# Fitting a nanobody to an acyl carrier protein

Our target is an acyl carrier protein from Paenibacillus: MNIKDIVRTSILECIHFNMSETDFSDEVSLGETIGLDSMSYIQVVVTIEDKIGISLSDEVLNIYEVKTFSDLCRAVEKSISEGEKIGQT

Our starting binder is a nanobody: EVQLVESGGGLVQPGGSLRLSCTTSTSLRYILEMGWYRQAPGKQRELVASISRNRRTNYADSMKGRFTISRDNARNTVFLEMNNLTTEDTAVYYCNARAFGPGWLLRTYWGQGTQVTVSS

Predicted structure:
Amino acid sequence: MNIKDIVRTSILECIHFNMSETDFSDEVSLGETIGLDSMSYIQVVVTIEDKIGISLSDEVLNIYEVKTFSDLCRAVEKSISEGEKIGQT
Amino acid sequence: EVQLVESGGGLVQPGGSLRLSCTTSTSLRYILEMGWYRQAPGKQRELVASISRNRRTNYADSMKGRFTISRDNARNTVFLEMNNLTTEDTAVYYCNARAFGPGWLLRTYWGQGTQVTVSS
Repeated sequence: MNIKDIVRTSILECIHFNMSETDFSDEVSLGETIGLDSMSYIQVVVTIEDKIGISLSDEVLNIYEVKTFSDLCRAVEKSISEGEKIGQT
Repeated sequence: EVQLVESGGGLVQPGGSLRLSCTTSTSLRYILEMGWYRQAPGKQRELVASISRNRRTNYADSMKGRFTISRDNARNTVFLEMNNLTTEDTAVYYCNARAFGPGWLLRTYWGQGTQVTVSS
């Protein structure tokens, strides 16, 4: 499972633009550069959940710690690891 | 804007049970946390139970396992099952939602409340 590809695809589906893969370097800001707002951010989270079939942890919604593309990827990766341990349905 | 409608309150004898419902205008998948609070006459509003988007629950210590919070995403509804009620549980019960509002602000939304009265 390639977490970066899943997150990139989910963002692209929510923002109505075709951006090149180079626009999603690790340090790209979700808000300032990609242009997500609170509603599109939660829509991205829901879209990721639909693709992976697992509910993401509440930490993914901590907007003070999740600011860049890599931050979101790490939060998703951590959620998958913790969800498998918890046995979420 | 999240609107919340509570139902299920009423009069019940001590030892009885009630199930409260809170239906939301917005899909629960977009709401960070739902909760139940209560306020008895002359007292401050206090947390009863909450449930996060990822179904993590929290209960006030005084509930002693008598209350259960749950959520039904398909019906956009959160429930509070209340068992072994005593007169000290008499209060107005409020549904609460925490969700993102405009400008990345986390906002709290409240229902109008439903009365629960435990009396002989």

The site is largely helical. It offers nonpolar side chains, including I42, V46, L61 and I63, alongside the acidic E49, D50 and D58, and the nanobody meets it with all three CDR loops. Residues are numbered sequentially along each chain, not by an antibody scheme. Every structure and outcome here is a model's prediction, plausible but untested by experiment.

## 1. R53F

In the binder's CDR2, R53 forms a salt bridge with target E49. What happens if phenylalanine takes its place?

The result is a large predicted loss, and the model cannot place the mutant reliably. An uncharged ring cannot make that salt bridge, which probably matters. The starting design remains the running best.

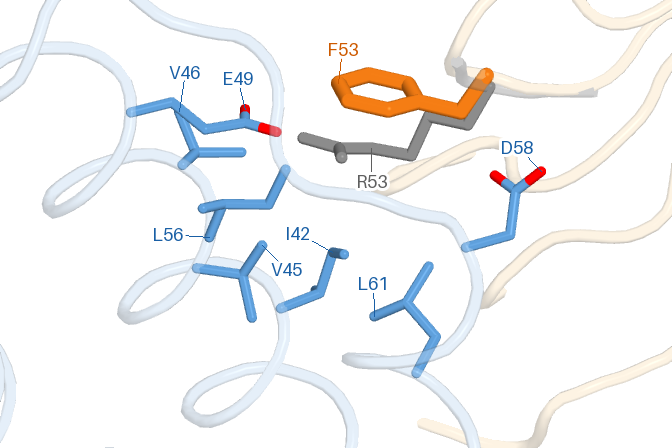
R53F laid onto the earlier pose, with the old side chain gray, the new one orange, and target residues including E49 and L61 blue. These views use one predicted model apiece and draw its polar contacts as dashes; a bond that most other predictions lack is treated as absent in the text.

## 2. N54R

Next door, binder N54 rests against target S57, and its backbone hydrogen-bonds to target D58. How would arginine fare here?

Predicted affinity falls sharply, and the pose becomes uncertain. Despite the nearby acid, a long side chain may simply lack room. We keep the starting design.

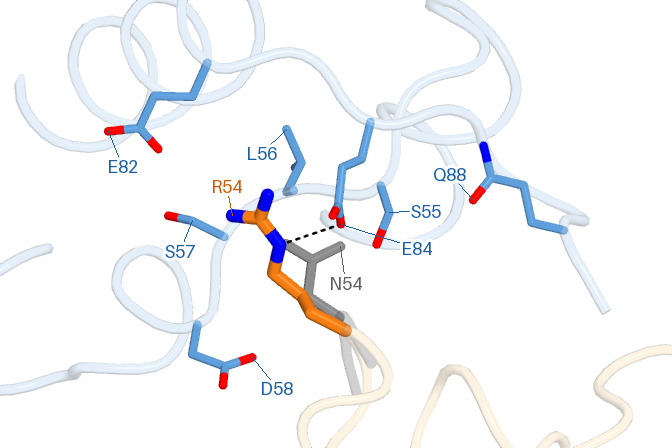
N54R with target L56, S57 and D58.

## 3. R53D

Suppose binder R53, the partner of target E49, becomes aspartate. What follows?

The modelled interaction gets much weaker, with no dependable arrangement to inspect. The swap likely replaces attraction to E49 with repulsion, and it is dropped.

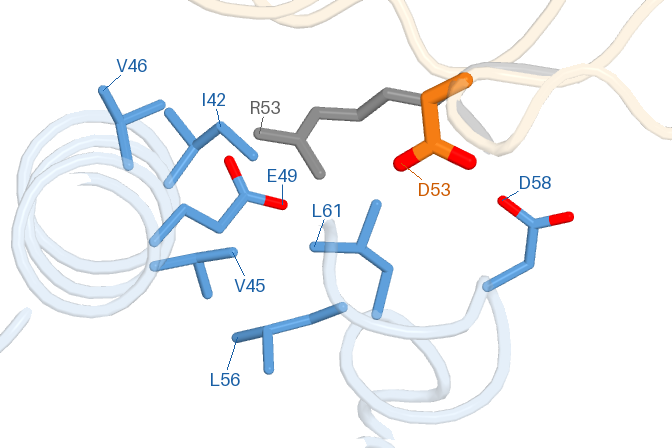
R53D laid onto the earlier pose, with target E49, D58 and L61.

## 4. Y30W

In CDR1, binder Y30 lies against target I42, Q43 and V46. What does the larger ring system of tryptophan do?

It is predicted to destabilize the complex greatly, so tyrosine stays. Without a trustworthy pose, we can only suspect that this helical surface is particular about shape.

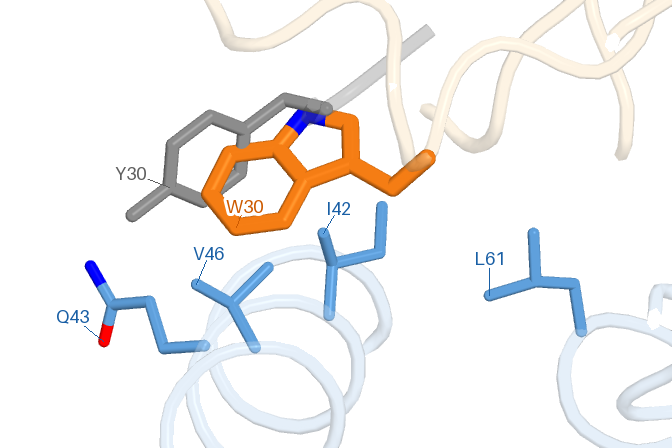
Y30W with target I42, Q43 and V46.

## 5. N54H

What about histidine for binder N54, which contacts target S57 and D58?

This is a predicted loss, though milder than with arginine. The binding geometry is unresolved, but the ring may crowd the loop. The running best is unchanged.

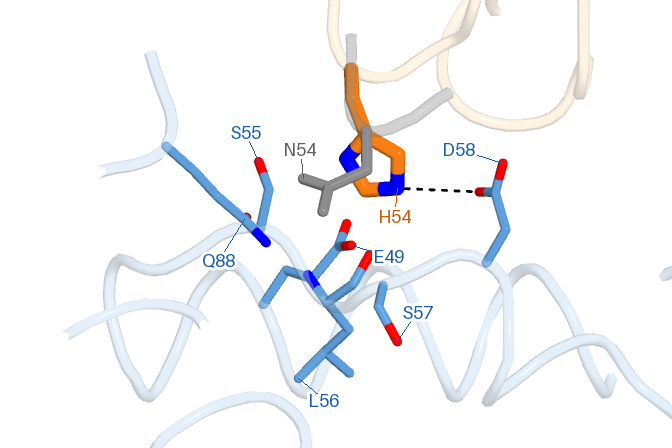
N54H with target S55, S57 and D58.

## 6. Y30I

Two of binder Y30's partners, target I42 and V46, are aliphatic. How does isoleucine compare with tyrosine there?

Predicted affinity drops steeply, no clear pose emerges, and the swap is discarded. A short, branched side chain probably cannot cover the surface as tyrosine does.

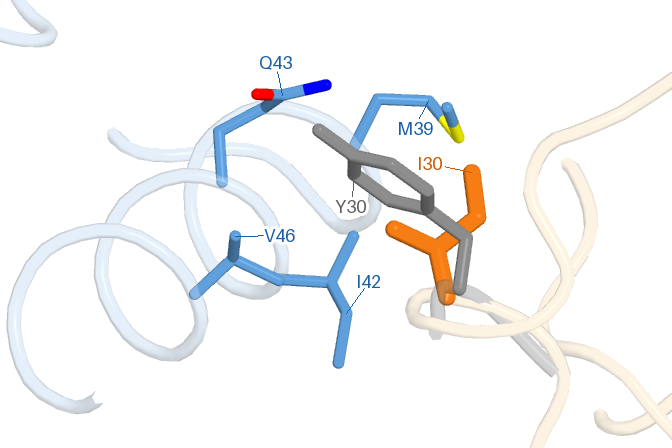
Y30I with target M39, I42, Q43 and V46.

## 7. R53Y

Tyrosine carries a hydroxyl that can donate a hydrogen bond. What if it replaces binder R53 opposite target E49?

We get a large predicted loss and an uncertain placement, so arginine stays. Phenylalanine, aspartate and tyrosine all lack positive charge, which suggests that the salt bridge is what counts.

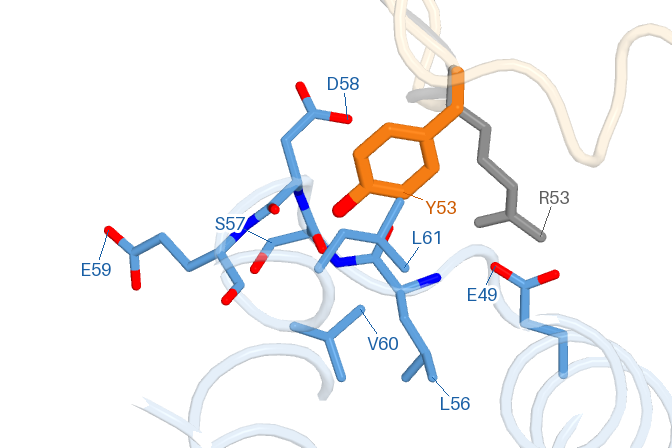
R53Y laid onto the earlier pose, with target E49, D58 and L61.

## 8. T108D

In CDR3, binder T108 has no lasting contact with the target. What do you expect from aspartate?

Predicted affinity rises, and this mutant becomes the running best. D108 makes no persistent contact either, so the contacts do not explain the gain.

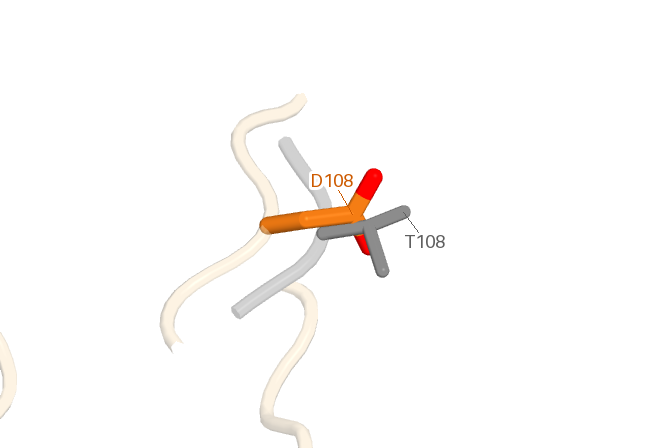
T108D, with no target residue near enough to draw.

## 9. R107E

Binder R107 likewise has no regular partner on the target. With T108D in place, what does reversing its charge to glutamate do?

The modelled interaction stays about the same, and the swap is not kept. E107 finds no partner either, so charge here seems to matter little.

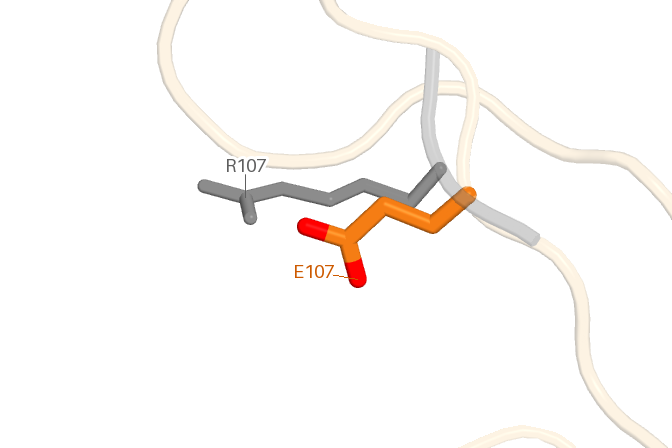
R107E, with no target residue in range.

## 10. Y30I

Now that the binder carries T108D, what happens when isoleucine replaces its Y30 against target I42, Q43 and V46?

Again the predicted loss is large and the pose unreliable. The CDR3 change apparently does not relieve the need for tyrosine, which we retain.

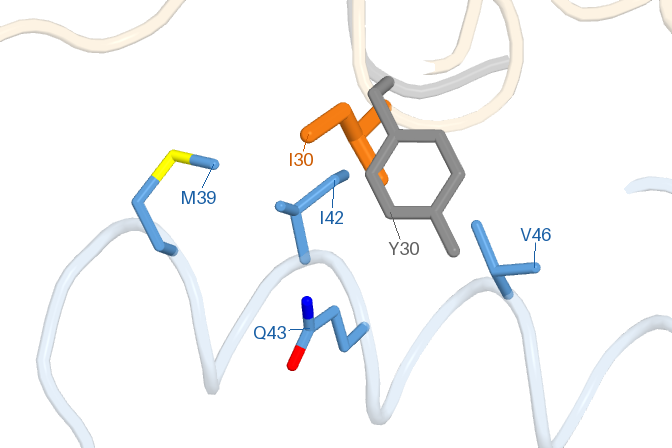
Y30I in the T108D background, with target I42, Q43 and V46.

## 11. A99G

Binder A99 sits in CDR3 without consistently touching the target. What if glycine removes its methyl group?

Predicted affinity is essentially level. G99 stays out of contact, but binder F100 now meets target I42 and L61, and binder G103 makes a backbone-to-backbone hydrogen bond with target S38. Added flexibility may offset these contacts. Alanine stays.

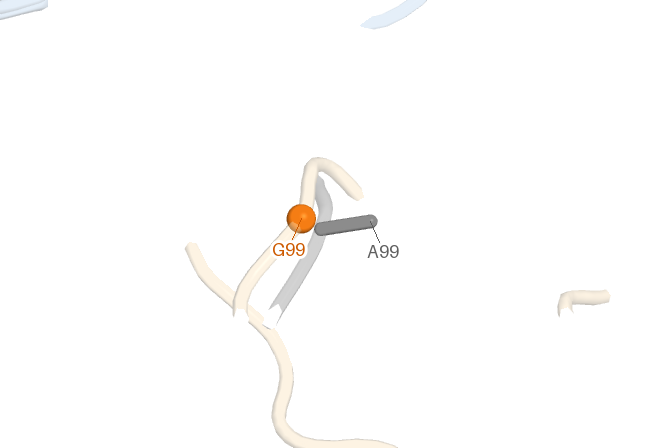
A99G, with no target residue close enough to show.

## 12. G101Y

Binder G101 hydrogen-bonds through its backbone to target S38. How does a bulky tyrosine fare here?

There is no appreciable predicted change, and the running best stands. Y101 keeps the same bond, presumably because it requires no particular side chain.

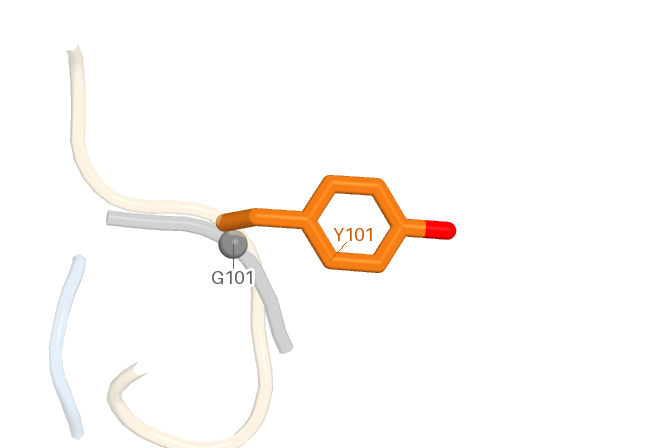
G101Y, with no target residue within drawing distance.

## 13. G101T

Threonine branches close to the backbone. What does it do in place of binder G101, the partner of target S38?

The modelled interaction holds steady, and we keep glycine. T101 also preserves the backbone bond, suggesting that side chains here point away from the target.

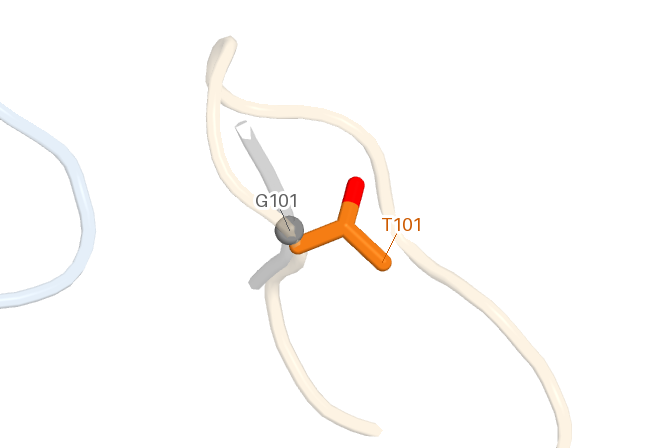
G101T, with no target residue near enough to appear.

## 14. N54L

In the running best, binder N54's only steady contact is its backbone hydrogen bond to target D58. What would leucine bring?

It is predicted to destabilize the complex severely, leaving the pose in doubt, and is set aside. As with arginine and histidine, bulk or backbone strain may be responsible.

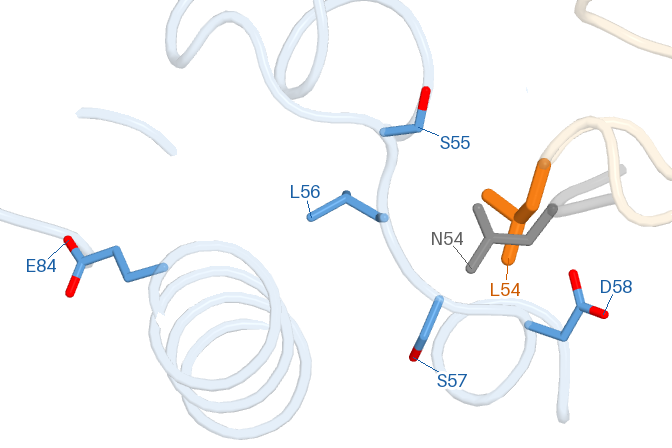
N54L with target L56, S57 and D58.

## 15. L105G

Binder L105, in CDR3, makes no sustained target contact. What happens when it shrinks to glycine?

The modelled interaction gets stronger, and L105G joins T108D in the running best. G105 has no steady contact itself, although binder N54 again touches target S57. The effect may be indirect, perhaps through how the loop settles.

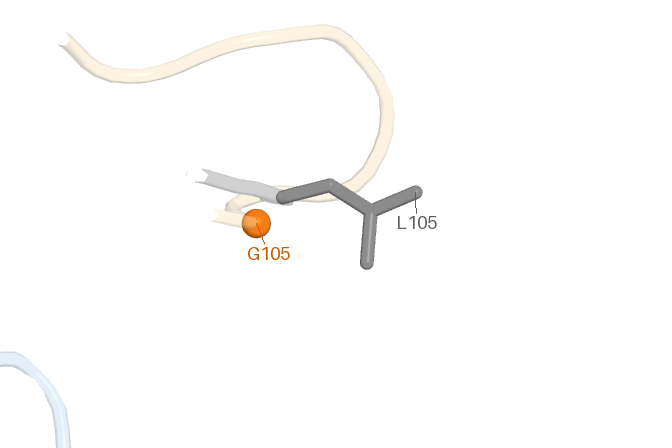
L105G, with no target residue close enough to draw.

## 16. N54G

Binder N54 now touches target S57 and bonds through its backbone to target D58. What does glycine do here?

It gives a predicted gain and is carried forward. G54 loses the S57 contact but keeps the D58 bond, while binder R53 gains contact with target L61. The position may need compactness or an unusual backbone turn, either of which would suit glycine and asparagine better than arginine, histidine or leucine.

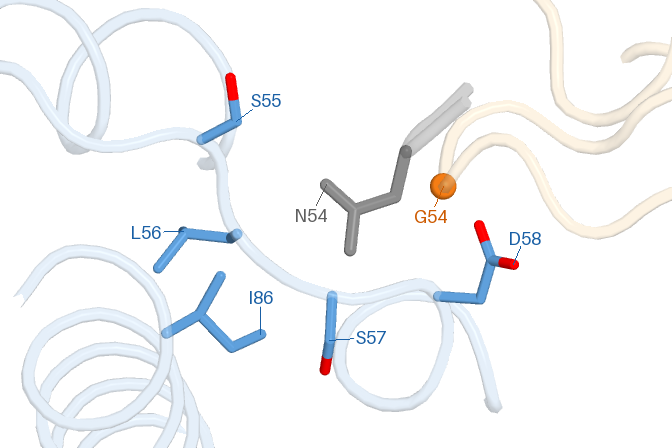
N54G with target L56, S57 and D58.

## What this target wants

The best design overall is N54G+L105G+T108D, a large predicted gain over the start: EVQLVESGGGLVQPGGSLRLSCTTSTSLRYILEMGWYRQAPGKQRELVASISRGRRTNYADSMKGRFTISRDNARNTVFLEMNNLTTEDTAVYYCNARAFGPGWGLRDYWGQGTQVTVSS

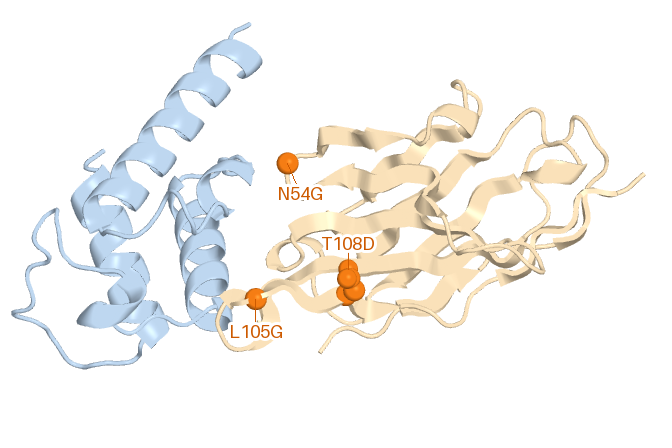
The final complex, with the target pale blue, the binder pale orange, and side chains that differ from the start as orange spheres.

The predictions favor positive side chains facing the target's acids. Binder R29 pairs with target E49 and D50, binder R53 with E49, and binder R56 with D58. Of these arginines only R53 is varied, and every replacement is a large predicted loss.

Aromatic and nonpolar residues cover much of the rest. Binder Y30 lies across target I42, Q43 and V46 and hydrogen-bonds to Q43. Binder L32 meets target L61, binder F100 meets target S38 and I63, and binder W104 spans target L36, D37, S38, Y41 and I63, though no mutant probes these three.

Hydrogen bonds join binder S52 and the G54 backbone to target D58, and the binder's G101 backbone to target S38. The model favors glycine at binder position 54, while 101 tolerates larger residues. It also favors G105 and D108 in CDR3, for reasons that direct contacts do not reveal.

The predictions argue against removing the binder's positive charge at 53, trading its Y30 for tryptophan or isoleucine, and adding bulk at 54.